Researcher: How does a small protein grip a site that combines a strand's polar backbone, which needs hydrogen-bond partners, with greasy side chains that need cover from water? The target is an SDR family NAD(P)-dependent oxidoreductase from Bacilli.

Its sequence: MNLDLRGKTALVTGSTSGIGKAIAASLAKEGASVIINGRRQEKVNQTIDELKGQFPEAVLQAAPYDLGTEKGCQSLLAAFPDGDI

The starting 73-residue minibinder: EKPKFIFDIYVFNDDDDIIVFASLKDASEEQALKIGEYLRRALGVPVKDISVSYNEEKKTYDLILTFDPVKLQ

In silico complex, binder last:
């Protein structure tokens, strides 16, 4: 299947485990730049390291923010202000 | 250089289902359908439902995938 995701950026919430991580991996495999999100910076960094190991040319960014809180959402917007979050 | 968000993907638990909601900014209907089919195949678990609808207010295609959480074990 040809998705042609090069030059596209995806934010995947809750992407340090489970379905969110699988989605992030699939999009990174297809050439998208992926923002990995989770509450814990350690888990976010670990997920990025794992995905870079699987896809060495993947472009991955960290969003260690708790989106269940106003502060976490404000931090995400400050870090990635061009997003539609 | 700051990323331009094209895809905002949210994963929710809703009742006994897991919902993947993707808001696809600047995507075509064809691209939204291809992404939905790709994720259905790539995730390795059965998808209960796939829908794509256009949001005129946001100018996005909204992609919704529903998973049975029993089959995610």
């Amino acid at each position: 299947m040809n998705l042609d995701l090069r030059g596209k950026t995806a934010l995947v919430t809750g992407s340090t485990s489970g379905i969110g991580k699988a989605i992030a991996a699939s999009l990174a495999k297809e050439g998208a730049s992926v923002i990995i999100n989770g509450r814990r910076q350690e888990k976010v960094n670990q997920t990025i390291d794992e995905l870079k190991g699987q896809f060495p040319e993947a472009v991955l960014q960290a969003a260690p923010y708790d989106l269940g809180t106003e502060k976490g959402c404000q931090s995400l917007l400050a870090a990635f202000p061009d997003g539609d979050i | 250089e700051k990323p331009k968000f094209i895809f905002d993907i949210y994963v929710f638990n809703d009742d006994d289902d897991i919902i993947v909601f993707a808001s696809l900014k600047d995507a075509s209907e064809e691209q939204a359908l291809k992404i939905g089919e790709y994720l259905r195949r790539a995730l390795g678990v059965p998808v209960k439902d796939i829908s794509v609808s256009y949001n005129e207010e946001k100018k996005t295609y909204d992609l919704i995938l529903t998973f049975d959480p029993v089959k995610l074990q």

Modeller: All structures and binding changes here are computed predictions, not measurements. Initially, binder F7 and I9, in the first strand, pair with the backbone of target T9, L11 and T13. Binder Y38, L39 and L43 rest against the target helix bearing I23 and S26. Each candidate adds mutations to the running best binder, and only improvements carry forward.

Researcher: Take I6V and F7Q in that strand. I6 grazes target T9, while F7 lies against target L5 and A10.

Modeller: The pair is computed to be unfavorable. No reliable bound arrangement emerges, so contacts cannot explain it, though polar glutamine may suit that greasy patch poorly.

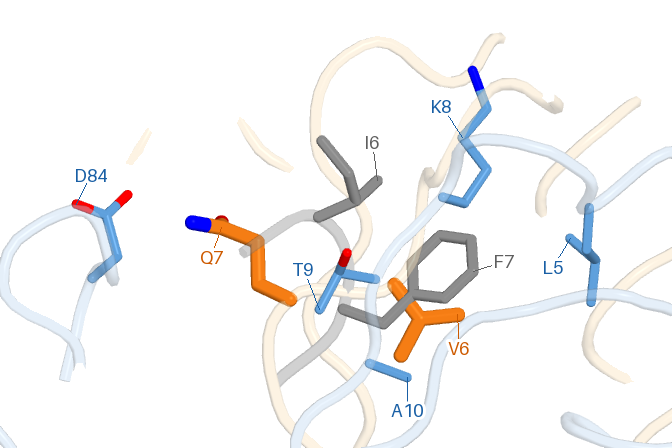
I6V and F7Q overlaid on the earlier pose near target L5, T9 and A10, with old side chains gray, new ones orange and target residues blue. Here and below, any dashes link polar atoms that lie close in one sampled model; the description keeps to bonds found in a majority of the models.

Researcher: What about D8A and Y38L? Strand residue D8 skims target L11, D84 and I85. Helix residue Y38 contacts target L3, S26 and E30, hydrogen-bonding to the S26 backbone.

Modeller: The computed effect is neutral, so neither is kept. Alanine meets target I85, leucine covers target L3, L27 and E30, and binder K34 reaches target L3. New packing may offset the lost hydrogen bond.

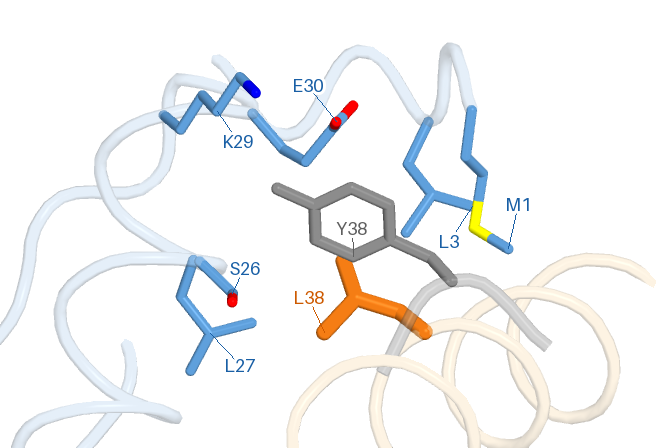
Y38L beside target L3, S26, L27 and E30.

Researcher: And A42T with K59R? A42, in the helix, brushes target S26. K59, in the fourth strand, has no stable contact.

Modeller: This is computed to be strongly favorable and becomes the running best. Threonine hydrogen-bonds to target S26, while arginine finds no partner. The binder's first strand slips two residues in register, meaning its backbone partners change: F5 now pairs with target T9 and L11, and F7 with target L11 and T13. Binder K2, P3 and K4 engage target D82, I35 and T9, respectively. The added hydroxyl may encourage this arrangement, but neither mutation is tested alone.

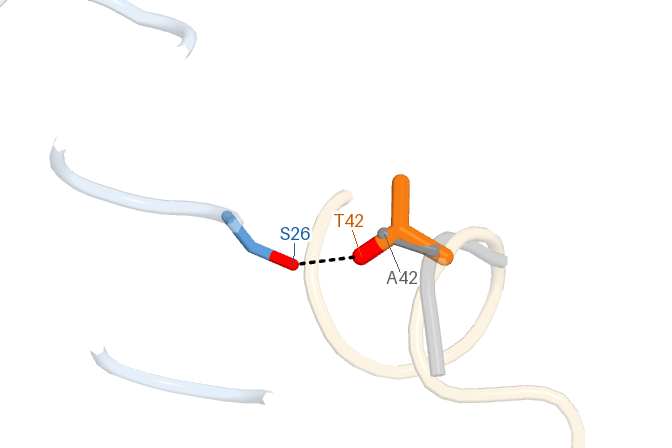
A42T beside target S26.

Researcher: From there, what do K25V, in a loop, and R59V do? Neither old residue holds a target contact.

Modeller: They are computed to make little difference and are dropped. Binder V25 only grazes target D84, and V59 stays unengaged, suggesting both are peripheral here.

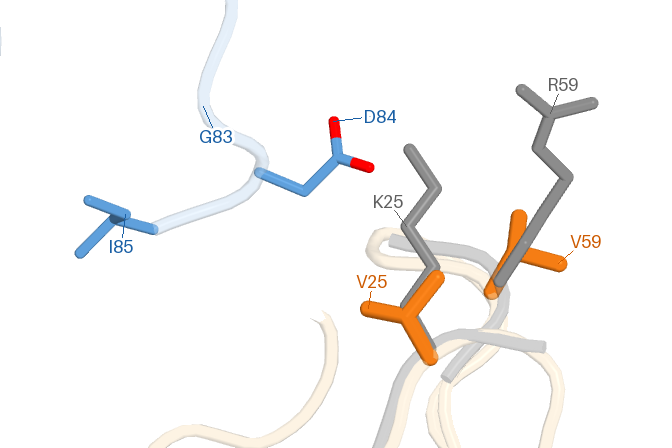
K25V and R59V, with target G83, D84 and I85.

Researcher: Suppose K25I comes with K34W. K25 is unengaged, and helix residue K34 lightly brushes target M1, N2 and L3.

Modeller: That combination is computed to be unfavorable. Tryptophan settles on target L3, and the new isoleucine skims target D82. However, binder Q31 loses its hydrogen bonds to the target's L3 and D4 backbone, and binder D8 loses its bond to target T13. The added packing may not repay those losses.

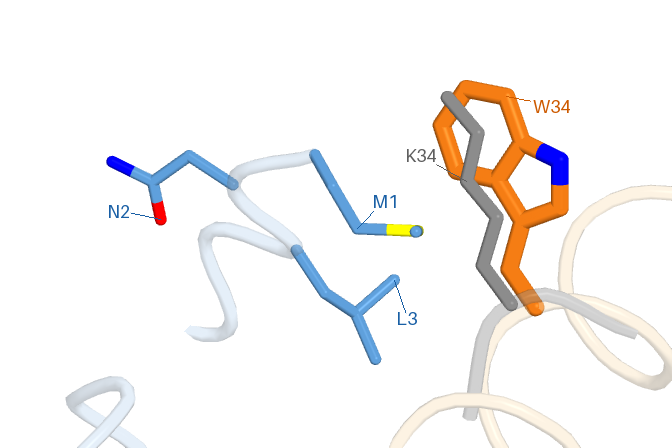
K34W near target M1, N2 and L3.

Researcher: How about K34P at that lightly touching position, plus K2R? K2, in the opening loop, rests on target D82.

Modeller: The result is computed to be strongly unfavorable, with no dependable pose. Proline lacks the backbone hydrogen that helices use for bonding, so it may disrupt the fold, though arginine could also contribute.

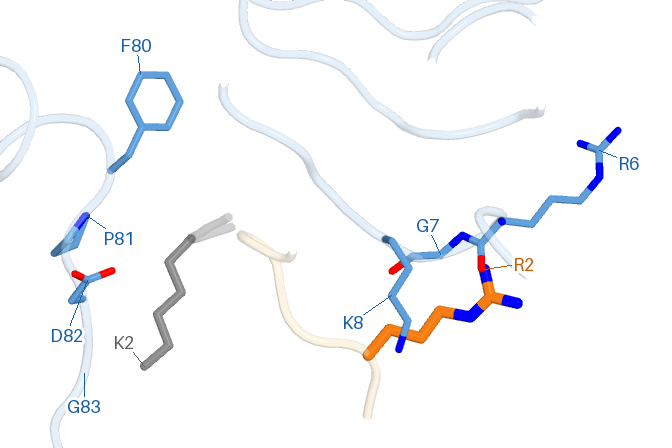
K2R overlaid on the earlier pose near target K8, F80 and D82.

Researcher: And K34L there, with L72K? Loop residue L72 covers target I19.

Modeller: Together they are computed to be highly unfavorable. The new leucine meets target M1, but the lysine has no lasting contact, and binder I9 returns to target L11 as the pose moves. Withdrawing nonpolar cover from target I19 is a plausible cost.

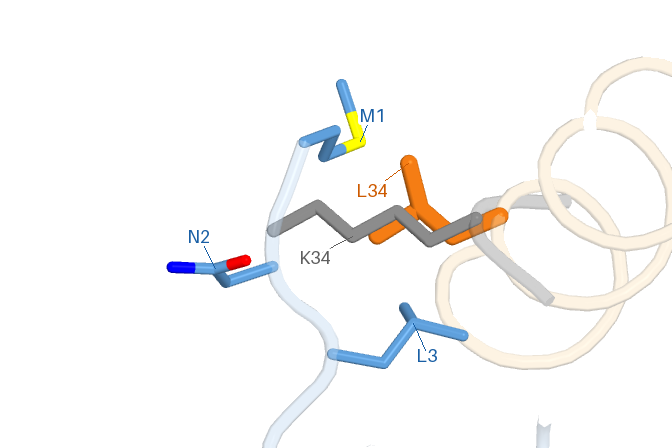
K34L near target M1, N2 and L3.

Researcher: Consider F5I and V20L. The F5 ring touches target L5, K8 and A10, and V20, in the second strand, touches target I23.

Modeller: This candidate is computed to be strongly unfavorable. Its placement is too uncertain to show why. Both replacements remain hydrophobic, so shape probably matters at one position or both.

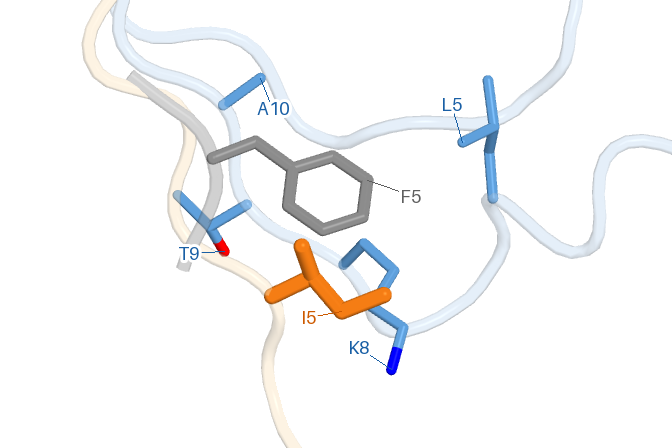
F5I overlaid on the earlier pose near target L5, K8 and A10.

Researcher: What of K2I with Y38F? K2 leans on target D82, while Y38 touches target M1, L3 and E30 and bonds to the S26 backbone.

Modeller: They are computed to be unfavorable by a wide margin. Isoleucine makes no steady contact. Phenylalanine covers target L3, S26, L27 and E30 but cannot form the hydrogen bond, and the strand reverts to its starting register. Either lost contact might help hold the shifted arrangement.

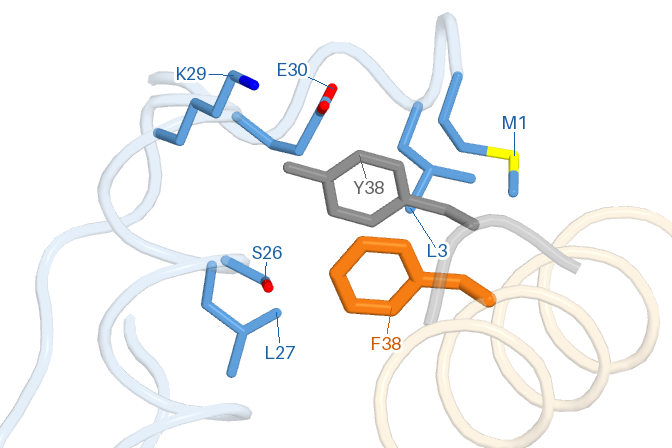
Y38F among target L3, S26, L27 and E30.

Researcher: Take E1R and F5Y. Terminal E1 skims target T9 and F80, and F5 sits against target L5, K8 and A10.

Modeller: The computed change is strongly unfavorable. Arginine is unengaged, tyrosine merely brushes target T9, and binder F7 takes over that backbone pairing. The site may have no good way to accommodate a hydroxyl on the ring.

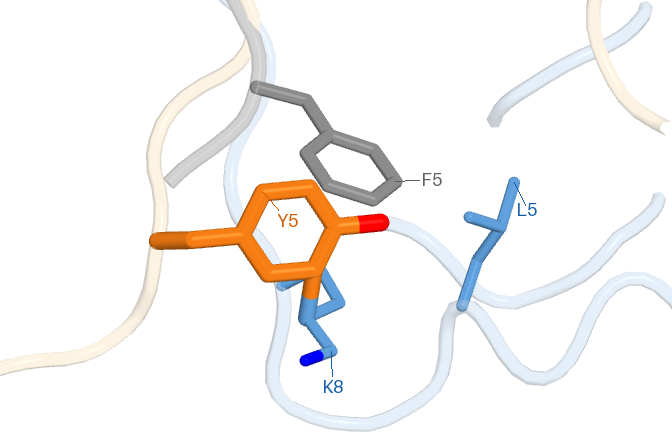
F5Y near target L5 and K8, with the old binder overlaid on the new pose.

Researcher: What happens with P3N and F7M? Loop residue P3 contacts target T9, L11 and I35, while the F7 ring spans target A10, V12, I23 and L27.

Modeller: Those are computed to be highly unfavorable. Asparagine only grazes target G7 and K8. Methionine keeps target A10 but pairs in the starting register. Both mutations plausibly weaken the nonpolar fit that positions the strand.

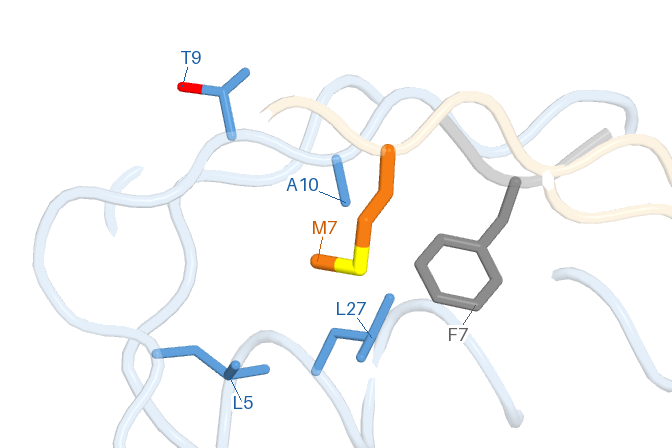
F7M near target L5, A10 and L27, with the old binder overlaid on the new pose.

Researcher: And F5W with D8N? F5 occupies the patch around target A10, and D8 hydrogen-bonds to target T13.

Modeller: This pair is computed to be unfavorable. The pose moves, leaving tryptophan just brushing target T9 and asparagine bonded to the target's D84 backbone. Like tyrosine, tryptophan may be too large for phenylalanine's place.

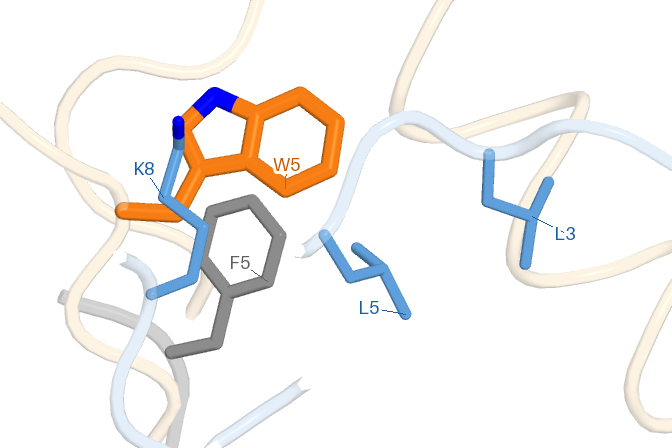
F5W near target L3, L5 and K8, with the old binder overlaid on the new pose.

Researcher: How do K2Y and R59I fare? K2 contacts target D82, and R59 has no regular partner.

Modeller: They are computed to be strongly unfavorable. Neither new side chain engages, and the altered pose brings binder D8 near target D84. Repulsion between those acids may hurt, despite a hydrogen bond to the backbone there. The contacts do not explain the movement itself.

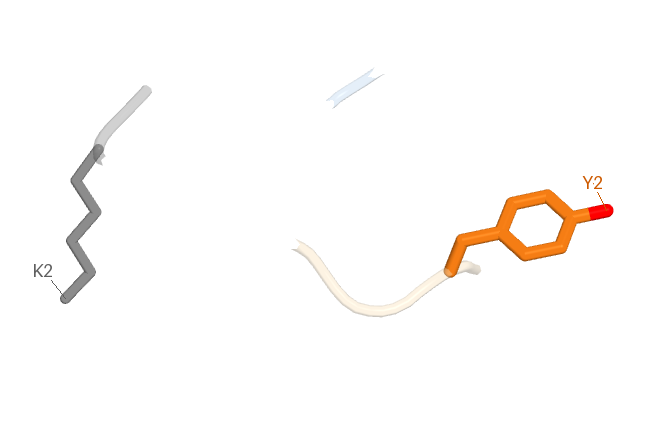
K2Y with the old binder overlaid on the new pose and no target residue near enough to draw.

Researcher: Consider V20M and Q31I. V20 rests on target I23, and helix residue Q31 hydrogen-bonds to the target's L3 and D4 backbone.

Modeller: This candidate is computed to be unfavorable. Methionine stays on target I23, but isoleucine finds no lasting partner, and the strand slides back to its starting register. A nonpolar side chain cannot replace glutamine's hydrogen bonds, which may help hold the pose, though the longer methionine could also play a part.

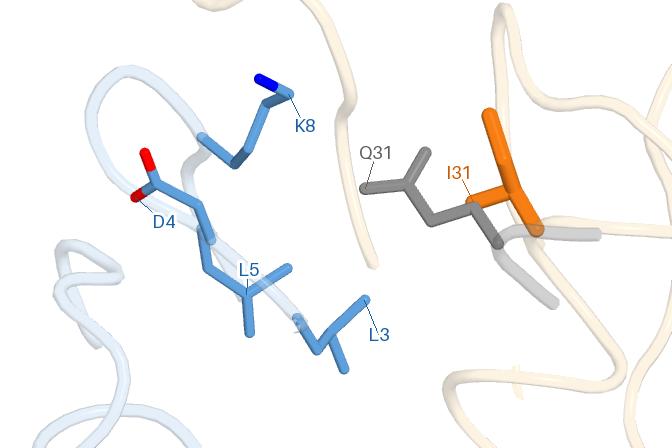
Q31I near target L3, D4, L5 and K8.

Researcher: What about K2Y with F67L? K2 again starts on target D82, and F67, in the fourth strand, lies on target I19.

Modeller: This combination is computed to be strongly favorable and becomes the running best. Tyrosine nestles against target L76, L77, F80 and D82, while its backbone pairs with target F80 and P81. Leucine retains target I19, binder L43 lets go of it, and binder I35 gains target L5. The ring probably anchors the opening loop on an additional hydrophobic patch. Given its showing alongside R59I, however, K2Y seems to depend on context and cannot take sole credit.

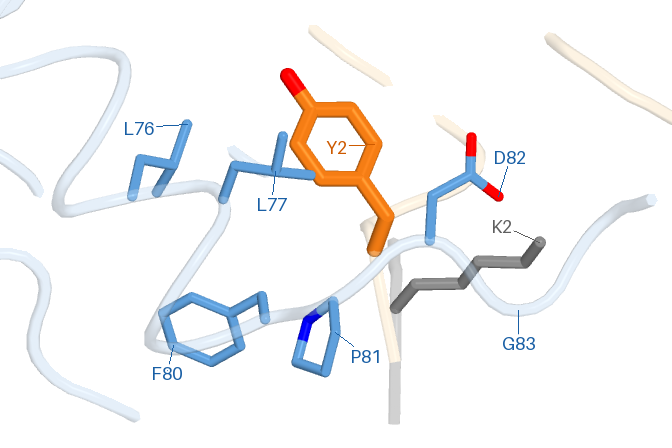
K2Y among target L76, L77, F80, P81 and D82.

Researcher: On that background, take D8V and Y38F. D8 bonds to target T13, and Y38 to the target's S26 backbone.

Modeller: The outcome is computed to be highly unfavorable. Valine meets target I85 and phenylalanine adds target L27, but the strand slips back and binder Y2 leaves target L76 and L77. One or both hydrogen bonds may maintain the register.

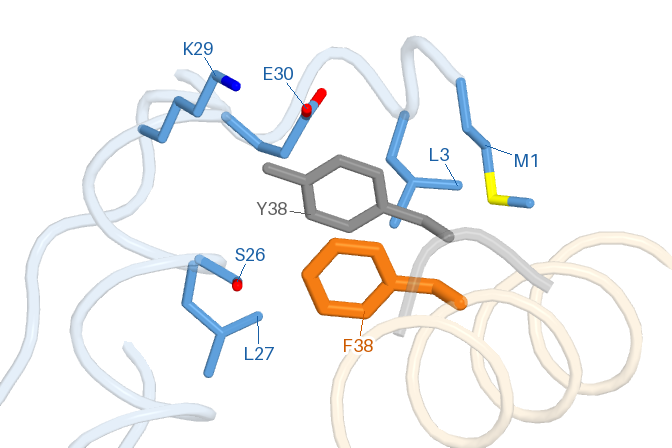
Y38F beside target L3, S26, L27 and E30.

Researcher: Suppose Y38F comes with K25R instead. K25 now forms a salt bridge with target D84.

Modeller: That too is computed to be strongly unfavorable. Arginine keeps the bridge and bonds to the target's D82 backbone, and phenylalanine again adds target L27, yet binder Y2 loses its patch. The missing hydroxyl is the common suspect across the Y38F candidates. Y38L may have been tolerated because the strand had not yet shifted.

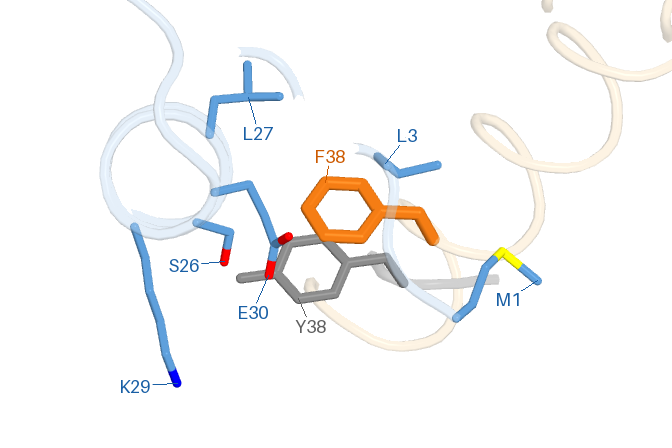
Y38F with target L3, S26, L27 and E30.

Researcher: And I6M with Y38K? I6 rests on target L11, and Y38 on target L3, S26 and E30.

Modeller: These are computed to be very unfavorable. Methionine moves to target D82, and lysine forms a salt bridge with target E30 but abandons L3 and S26. Binder Y2 is dislodged too. A charge pair seemingly cannot replace the ring and its hydrogen bond, although I6M may share the blame.

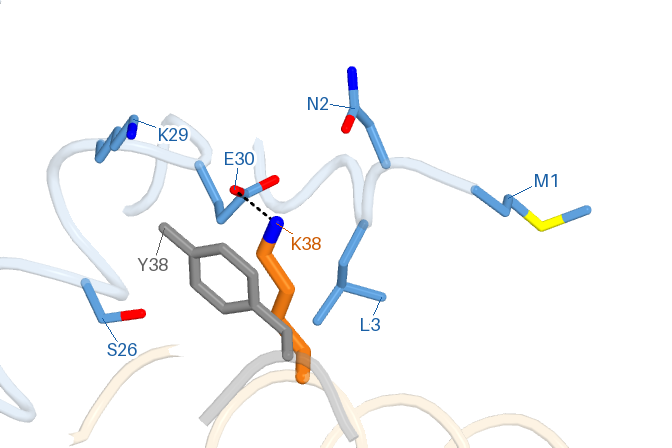
Y38K near target L3, S26 and E30.

Researcher: What about F7M and D8H? F7 spans target A10, V12, I23 and L27, and D8 bonds to target T13.

Modeller: The pair is computed to be strongly unfavorable. Histidine reaches target I85 and the D84 backbone, while methionine's packing is limited to target A10. The starting register returns, displacing binder Y2. As before, a flexible chain may fill the space between the target's strand and helix less well than a ring.

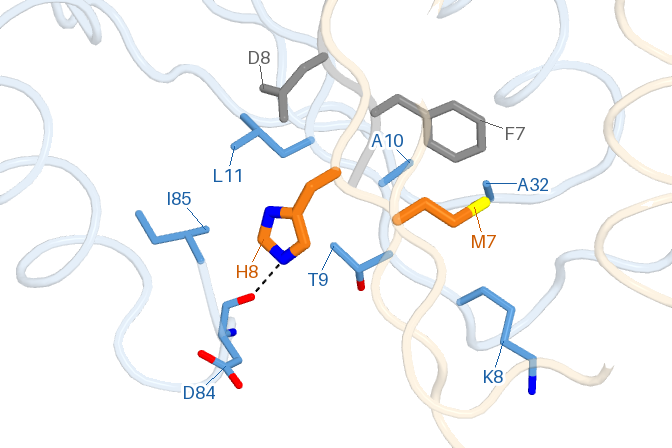
F7M and D8H near target A10, D84 and I85, with the old binder overlaid on the new pose.

Researcher: Which design comes out best overall?

Modeller: The one carrying K2Y, A42T, K59R and F67L. It is computed to be far more favorable than the start, with a confidently predicted interface.

Its sequence: EYPKFIFDIYVFNDDDDIIVFASLKDASEEQALKIGEYLRRTLGVPVKDISVSYNEEKRTYDLILTLDPVKLQ

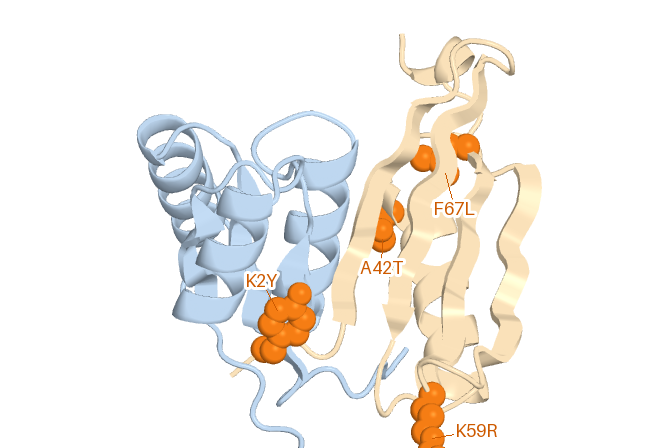
The whole final complex, with the target pale blue, the binder pale orange and side chains that differ from the start as orange spheres.

Researcher: What does this target want from a binder?

Modeller: The predictions favor a strand paired along target T9, L11 and T13, with phenylalanines at binder positions 5 and 7 and a hydrogen-bonding aspartate at 8. Ahead of it, binder P3 covers target L11 and I35, and binder Y2 reaches target L76, L77 and F80.

On the binder helix, they favor Y38 and T42 offering hydroxyls to target S26, and Q31 offering its amide to the target's L3 and D4 backbone. Nonpolar binder residues I9, V20, L43, V45 and L67 cover the area around target I19 and I23, while binder K25 balances target D84.

Because the mutations come in pairs, individual preferences remain inferences. Still, the predictions argue against reshaping either strand phenylalanine, removing the Y38 hydroxyl, putting proline in the helix, or trading nonpolar contacts for polar side chains. A new local contact seems to be worth little if the strand loses its favored register.